A histidine at the edge of a patch of aromatic and aliphatic side chains was the most distinctive residue of this site, offering both a ring to lean against and hydrogen-bonding groups. The target was a DUF1934 domain-containing protein from Paenibacillus, and the binder a 93-residue helical minibinder. All structures and binding outcomes here were computed, not measured.

Target: MADKQAVNLRIVSMAGGQTTRQQTFGDVYFKGEHLYIRYLENESELGRTTTVIKISKGRIRVLRQGAIVSEQSFAEGERLGGFYETPHGRLELMTVTDRLDVKLEGGYGTLRWSYTLFAGEEEAGTFELQVDVDPAG

Starting binder: MKKKSKKLIIKLIVFALRLLPILPNDPENKELYKLAIKILGLLIELKKNPKFVDKVEKYLDKLEEASDDEEILDQVEEAKKILKKYVEEKKKQ

Here is the predicted structure of the unmutated complex.
């Protein structure tokens, strides 16, 4: 099967004029024609949250499992469905992706995308994300 | 009336979603994430049962106390106004 490579992840999120930054460790691996970035967070009250970013040609899919289960997909110029699922119920979401730029080589590099999030007909906001993937160590 | 109340709850859900980026923020915002997740769950409950108004208000207060970010505090203030309007709409019924 695919070998995992330990990586350092730098995540920059921009929304509504605010910029947030996170640095964490994770893994990258290839499975079939897809590249996966995976990282974990330990949350004592809510348990673990696992995030997987699946990258294929022209598409990014982000999956989270933990206190909230979520899935959102991004493809430039496309309107795609997603969801947040909690113990209290499920929210159907839509994303409209404006830009998607993947510059990864051997599992390292940068992915960047921007999108507008909708809950029903209500615009929840515009987001920009950048994930830098570097070898650990 | 019911339709107007639903729109107000959706606006509150949008507020919570703005605080929950797809990828987590740094550890210094972990308390804010926990509160935002809790508020989202309570808003889903509020769609089903108006009794959750008090719990939503409680957690909006906790979010306000947990943040010194002016933009977050402005958003919390707006969310509180929307919640008050929801309560007023329910009293008209």
């Amino acid at each position: 099967m695919a070998d995992k490579q330990a990586v350092n992840l730098r995540i920059v999120s921009m929304a509504g004029g605010q910029t947030t930054r996170q640095q964490t460790f994770g893994d990258v691996y290839f499975k079939g024609e897809h590249l996966y970035i995976r990282y974990l967070e330990n949350e004592s009250e809510l348990g673990r949250t696992t995030t997987v970013i699946k990258i294929s040609k022209g598409r990014i899919r982000v999956l989270r499992q933990g206190a909230i289960v979520s899935e959102q997909s991004f493809a430039e110029g496309e309107r795609l469905g997603g969801f947040y699922e909690t113990p209290h119920g499920r929210l159907e979401l839509m994303t409209v992706t404006d830009r998607l730029d993947v510059k990864l080589e051997g599992g390292y590099g940068t992915l960047r995308w921007s999108y507008t999030l909708f809950a029903g007909e209500e615009e929840a906001g515009t987001f920009e994300l950048q994930v830098d993937v570097d070898p650990a160590g | 009336m019911k339709k107007k109340s639903k729109k107000l709850i959706i606006k509150l859900i949008v507020f919570a979603l703005r605080l929950l980026p797809i990828l987590p923020n740094d550890p210094e915002n972990k308390e804010l994430y926990k509160l935002a997740i809790k508020i989202l769950g309570l808003l889903i409950e509020l769609k089903k049962n108006p009794k959750f108004v008090d719990k939503v208000e409680k957690y909006l207060d906790k979010l306000e106390e947990a943040s010194d970010d002016e933009e977050i505090l402005d958003q919390v203030e707006e969310a509180k106004k929307i919640l008050k309007k929801y309560v007023e709409e329910k009293k008209k019924q």

The binder's first helix initially lay across target Tyr84, Leu91 and Ala124, while its second reached from target Leu46 to that histidine, His88. Each design made swaps in the current lead, the best binder up to that point.

## Design 1: Gly41Asp

For Gly41Asp, the predicted result was a gain in binding over the starting binder. Gly41, in the second helix, had only grazed target His88. Aspartate hydrogen-bonded to target Thr86 and to both the side chain and backbone of His88, suggesting that a short acceptor suited this polar edge. This became the current lead.

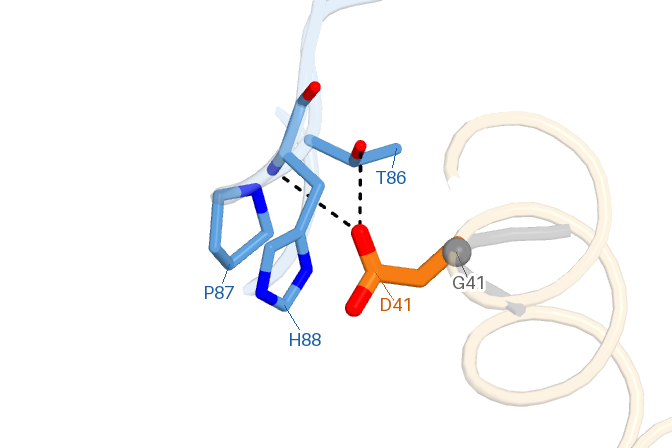
Gly41Asp beside target Thr86, Pro87 and His88, with the old side chain gray, the new one orange and target residues blue. Dashes in these pictures mark polar contacts in a single prediction; the text follows the consensus of the predictions, so the two can differ.

## Design 2: Asp68Lys and Asp69Ser

With Asp68Lys and Asp69Ser in place, the binder was predicted to fall far behind the current lead. Of these binder loop residues, only Asp69 had brushed the target, at Gln18, and neither replacement made a lasting contact. Binder Lys34 also left target Leu46, but the contacts did not explain so large a drop.

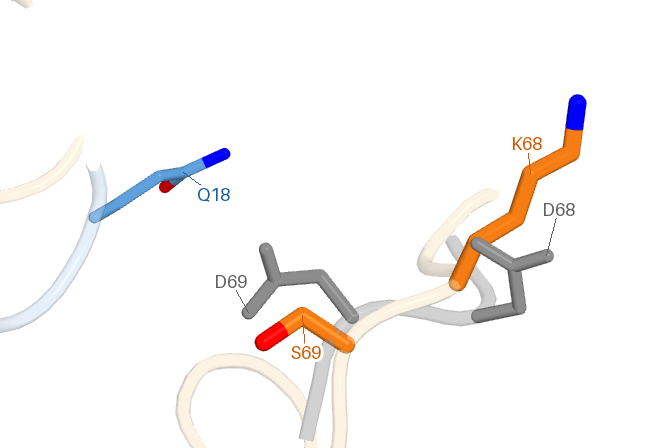
Asp68Lys and Asp69Ser with target Gln18.

## Design 3: Lys47Leu

Lys47Leu came out as neutral for predicted affinity and was not kept. Neither side chain at this second-helix position held onto the target, so the added hydrophobic surface apparently had no partner.

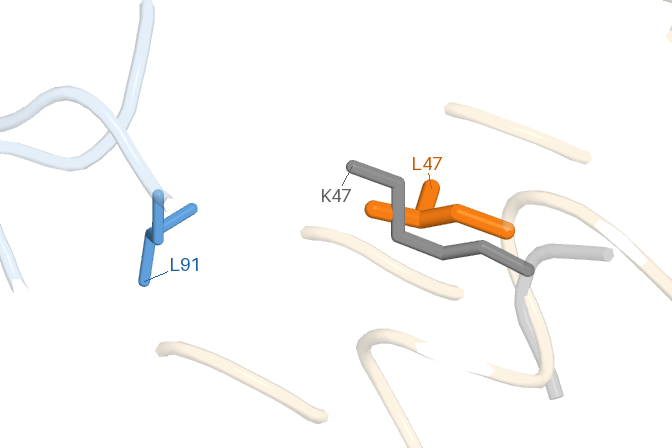
Lys47Leu with target Leu91.

## Design 4: Val14Ser and Leu20Phe

Carrying Val14Ser and Leu20Phe, the binder was expected to bind more weakly than the current lead. In the first helix, Val14 had rested against target Glu122, Glu123 and Ala124, whereas serine reached only Ala124. Phe20 kept target Tyr84 but lost the leucine's contact with target Ile68. Either loss could have mattered.

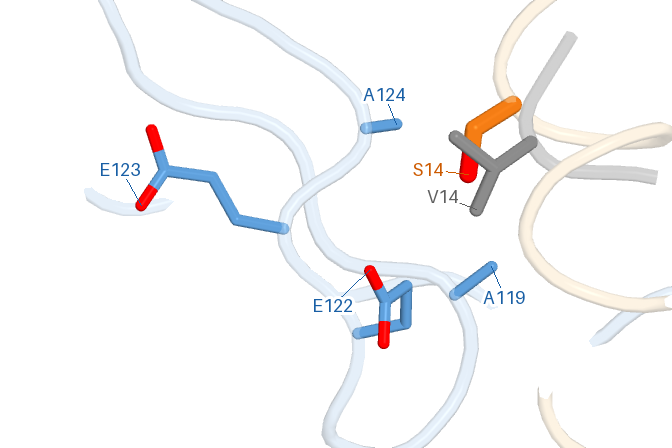
Val14Ser beside target Ala119, Glu122, Glu123 and Ala124.

## Design 5: Ile44Arg and Glu71Asp

For Ile44Arg with Glu71Asp, modelled binding showed a large loss, and the binder could not be placed reliably. Ile44, in the second helix, had covered target Thr86, His88 and Gly89, while Glu71 in the fourth only skimmed target Gly16. Putting a charge on that covered surface was the likelier problem, though the swaps were not separated.

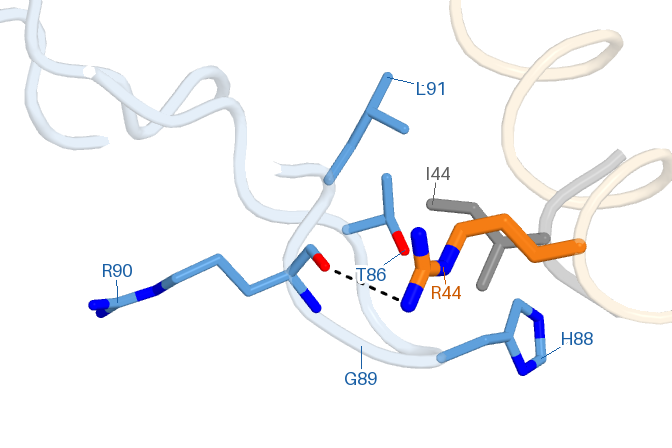
Ile44Arg near target Thr86, His88, Gly89, Arg90 and Leu91.

## Design 6: Ile22Ala

With Ile22Ala in place, the binder appeared to match the current lead in predicted binding. Ile22, at the end of the first helix, had touched target Gln18 and made a backbone hydrogen bond to target Thr20. In a shifted pose, alanine met target Tyr115, Phe127 and Leu129 instead, perhaps an even trade. The lead stayed unchanged.

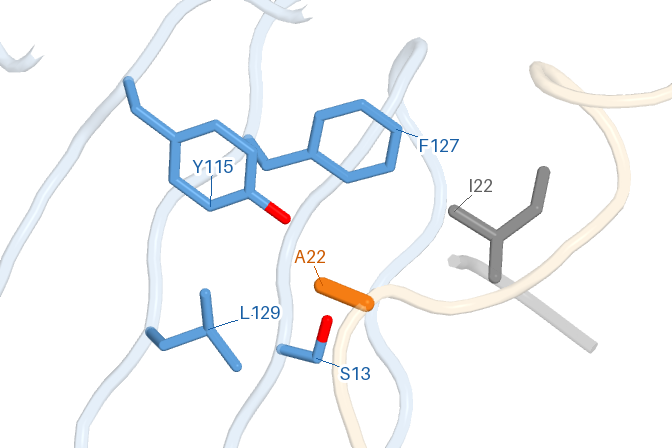
Ile22Ala with target Ser13, Tyr115, Phe127 and Leu129, the old binder overlaid on the new pose.

## Design 7: Leu17Trp and Pro24Arg

Leu17Trp with Pro24Arg sharply reduced predicted affinity, leaving no trustworthy model of the complex. Leu17 had nestled against target Tyr84 and Leu93, and Pro24, in the following loop, against target Thr20 and Gln22. An oversized ring or the loss of proline's rigidity could have been responsible.

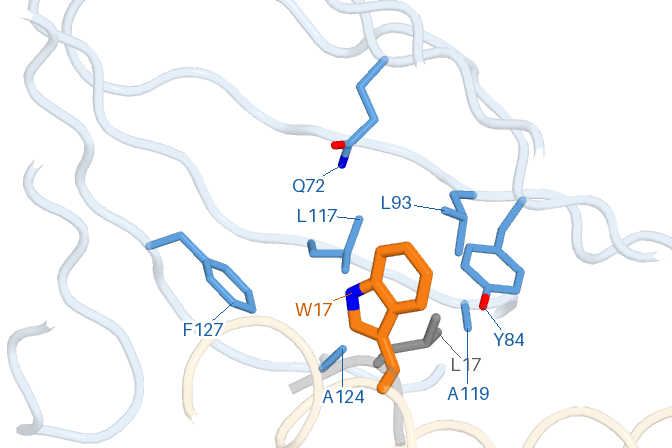
Leu17Trp among target Tyr84, Leu93, Leu117 and Phe127.

## Design 8: Leu17Arg and Arg18Val

Carrying Leu17Arg and Arg18Val, the binder was predicted to be far weaker, again without a dependable pose. A long, charged side chain now replaced the leucine facing target Tyr84 and Leu93. Valine also could not reproduce binder Arg18's hydrogen bond to the backbone of target Ala124. Both changes were plausibly costly.

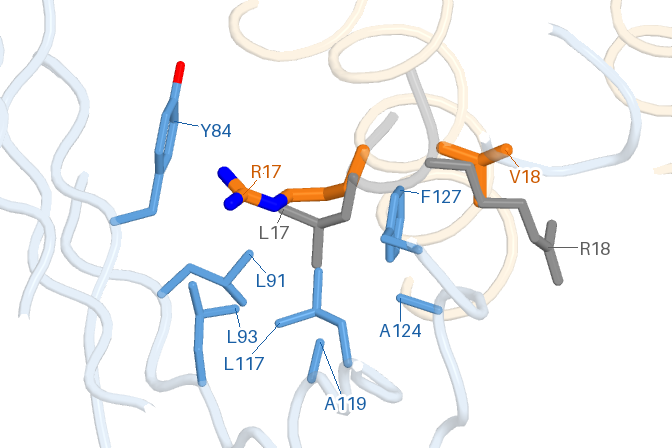
Leu17Arg and Arg18Val near target Tyr84, Leu93, Ala124 and Phe127.

## Design 9: Leu17Phe

For Leu17Phe, the computed result was a large loss against the current lead. The ring kept target Tyr84 and Leu93 and added Leu91 and Leu117. However, binder Leu20 lost target Tyr84, Lys34 lost target Leu46, and Asp41 lost its bond to the target His88 backbone. The extra bulk probably unseated its neighbors, so a gain in local contact could mislead.

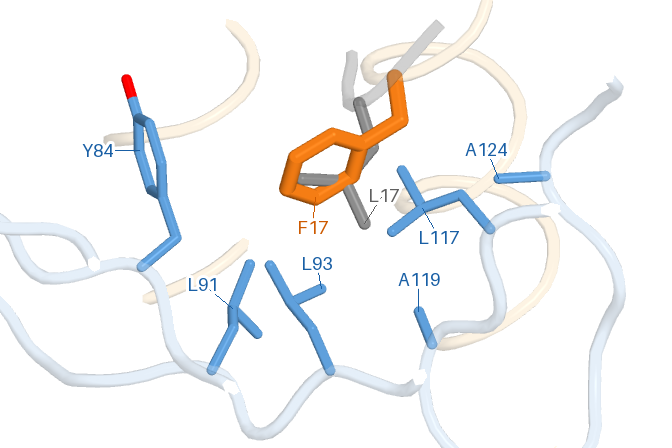
Leu17Phe among target Tyr84, Leu91, Leu93 and Leu117.

## Design 10: Val14Phe and Asp26Arg

With Val14Phe and Asp26Arg in place, the binder was predicted to underperform the current lead. Phe14 traded target Glu122 and Glu123 for Gly125 and Phe127, while Arg26, in the loop, leaned on target Gln22, which aspartate had only brushed. Binder Arg18 lost its hydrogen bond and Leu20 left target Tyr84, suggesting a displaced first helix.

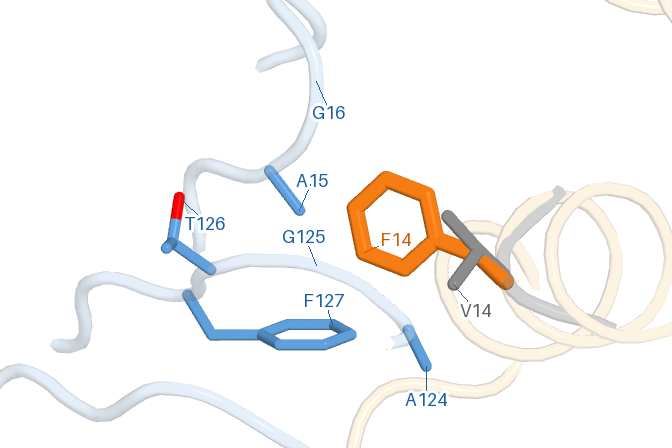
Val14Phe with target Ala124, Gly125 and Phe127, the old binder overlaid on the new pose.

## Design 11: Leu17Trp

Leu17Trp alone severely lowered predicted affinity, and no reliable pose emerged. This swap was therefore enough to account for design 7. The pocket by target Tyr84 and Leu93 seemed sized for leucine, since every larger replacement, aromatic or charged, had fared badly.

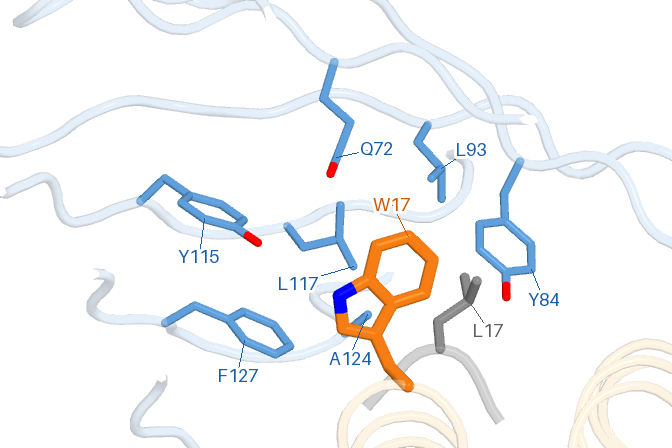
Leu17Trp among target Gln72, Tyr84, Leu93, Tyr115 and Phe127.

## Design 12: Ile22Gly and Asp69Tyr

Carrying Ile22Gly and Asp69Tyr, the binder was expected to be much weaker, and its placement was uncertain. Both original residues had sat by target Gln18. Since alanine was tolerated at binder position 22, the missing isoleucine seemed an insufficient explanation. Glycine may have loosened the helix end, or the tyrosine may have disturbed its loop.

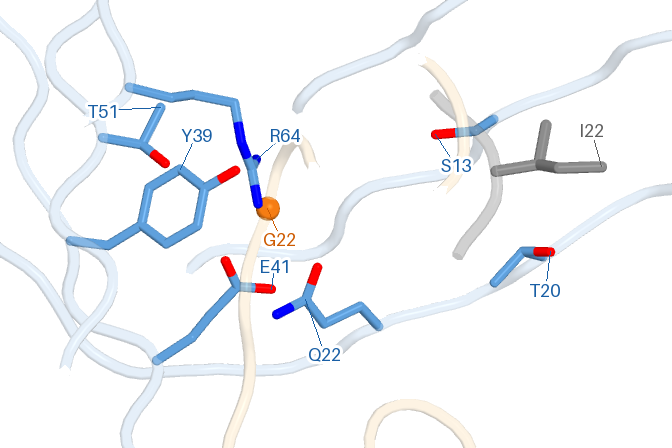
Ile22Gly near target Ser13, Thr20, Gln22 and Tyr39, the variant overlaid on the earlier pose.

## Design 13: Pro21Asn and Asn25Trp

For Pro21Asn with Asn25Trp, the prediction was a gain over the current lead. Pro21, in the first helix, had simply rested on target Phe127. Asparagine kept that contact, added target Leu117, and hydrogen-bonded to target Gln72, Tyr84 and Tyr115.

In the loop, Asn25 had touched target Glu41 and bonded to target Gly47 and Thr49. Tryptophan instead lay across target Ile11, Ser13 and Leu129, its backbone bonding to target Thr20. The pair seemed to serve both the polar groups and the hydrophobic surface of these strands, though their shares were unknown. Both swaps entered the lead.

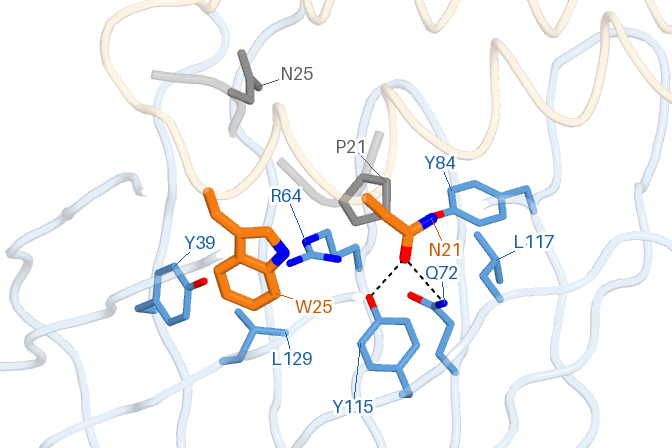
Pro21Asn and Asn25Trp with target Gln72, Tyr84, Tyr115, Leu117 and Leu129.

## Design 14: Asp41Met

With Asp41Met in place, the binder fell behind the current lead in predicted binding. Methionine touched target Thr86, Pro87 and His88 but made none of aspartate's hydrogen bonds, and binder Leu40 and Ile44 lost Thr86. Filling the space was apparently no substitute for polar pairing.

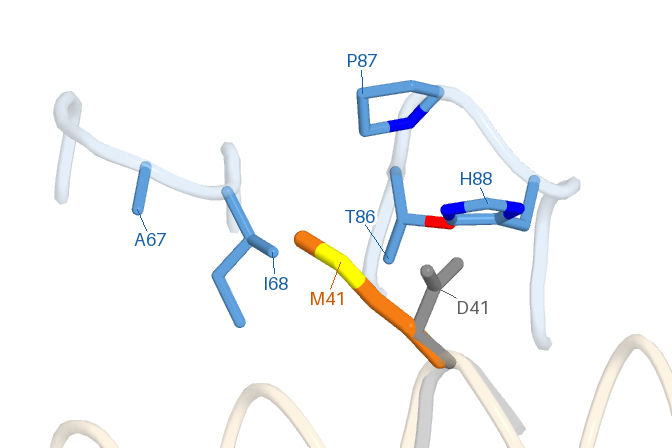
Asp41Met beside target Thr86, Pro87 and His88.

## Design 15: Arg18Tyr and Asn21Gly

Arg18Tyr with Asn21Gly reduced predicted affinity. Tyrosine kept arginine's contact with target Phe127 but lost the bond to the target Ala124 backbone. Glycine gave up the bonds to target Gln72, Tyr84 and Tyr115, merely grazing Ser13 and Phe127. Lost hydrogen bonding was the likely cause, though neither swap could be singled out.

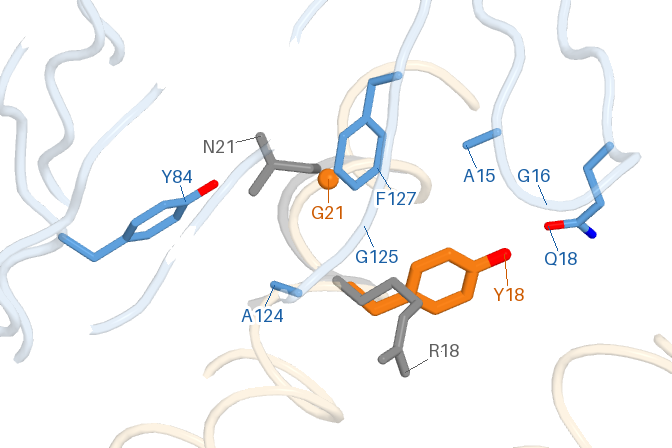
Arg18Tyr and Asn21Gly near target Tyr84, Ala124 and Phe127.

## Design 16: Lys34Asp and Glu45Met

Carrying Lys34Asp and Glu45Met in its second helix, the binder was predicted to bind more strongly than the current lead. Lys34 had formed a salt bridge with target Glu45. Aspartate instead hydrogen-bonded to target Ser44 and the backbone of target Glu45 and Leu46, while keeping contact with Leu46, which binder Ile37 now also reached. A carboxylate cupped by loop backbone may have beaten an exposed salt bridge.

Binder Met45 leaned on target His88 as glutamate had, and may also have contributed. Both swaps were carried forward.

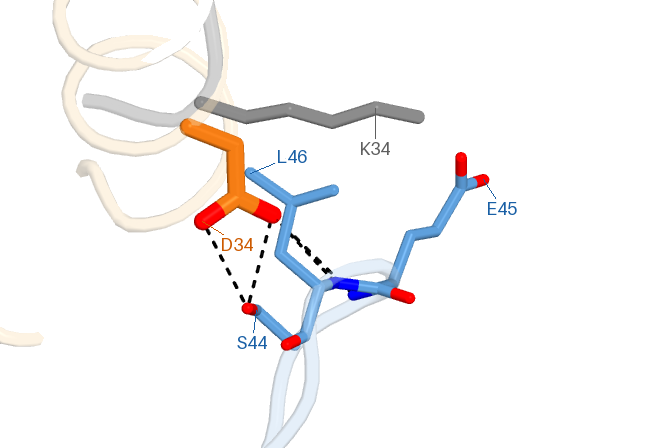
Lys34Asp beside target Ser44, Glu45 and Leu46.

## Design 17: Leu20Thr and Leu40Val

For Leu20Thr with Leu40Val, the computed result was a large loss of binding. Thr20 still touched target Tyr84, but Val40 gave up leucine's hold on target Tyr84 and Thr86, only skimming Thr86 and Leu91. Binder Asp34 also lost its bond to the target Leu46 backbone. Shorter, beta-branched residues probably left the center underfilled and suited the helices less well.

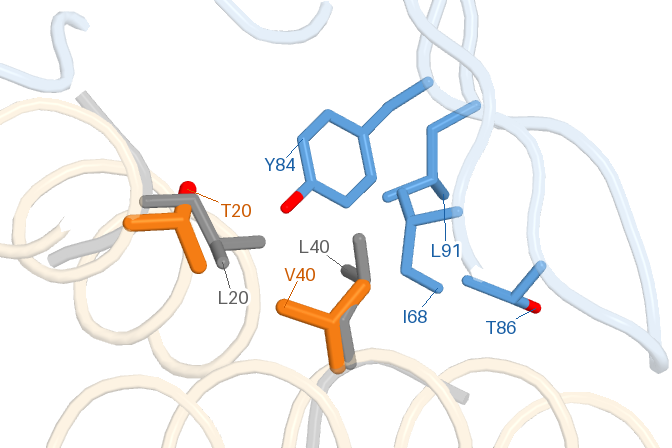
Leu20Thr and Leu40Val around target Ile68, Tyr84, Thr86 and Leu91.

## Design 18: Ile44Phe and Asp69Ser

With Ile44Phe and Asp69Ser in place, the binder was predicted to match the current lead, and neither was kept. Phenylalanine retained target Thr86 and Gly89 and added His88, Arg90 and Leu91. Possibly offsetting this, binder Leu40 left target Tyr84 and Lys48 lost its bond to the target His88 backbone. Ser69 lost a faint contact with target Gln18.

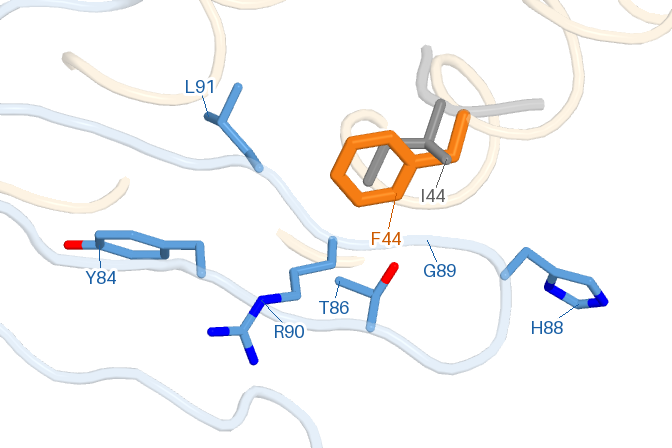
Ile44Phe beside target Thr86, His88, Gly89, Arg90 and Leu91.

## What the target wanted

Design 16 was the overall best, combining Pro21Asn, Asn25Trp, Lys34Asp, Gly41Asp and Glu45Met. It had a confidently modelled interface and far better predicted binding than the start.

Final binder: MKKKSKKLIIKLIVFALRLLNILPWDPENKELYDLAIKILDLLIMLKKNPKFVDKVEKYLDKLEEASDDEEILDQVEEAKKILKKYVEEKKKQ

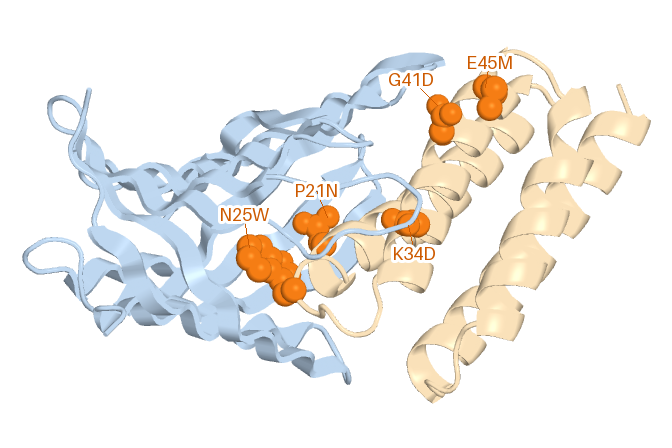
The final complex, with the target pale blue, the binder pale orange and side chains that differ from the start as orange spheres.

The predictions favored a closely fitted hydrophobic center, with binder leucines 17, 20 and 40 around target Tyr84 and Val14 against target Ala124. They also favored tryptophan at binder position 25, over target Ile11 and Leu129, together with Asn21 bonding to target Gln72, Tyr84 and Tyr115. Binder Arg18 held the target Ala124 backbone, Asp34 gripped the loop at target Ser44, and Asp41 paired with target Thr86 and His88. Asp41 had the clearest support, from single swaps both in and out.

The predictions disfavored enlarging binder Leu17, shortening leucines 20 and 40 together, and trading hydrogen bonds for nonpolar contact at 41. Position 44 appeared to accept either hydrophobic side chain, while arginine there and glycine at 22 remained suspect, each having been tried only alongside another swap.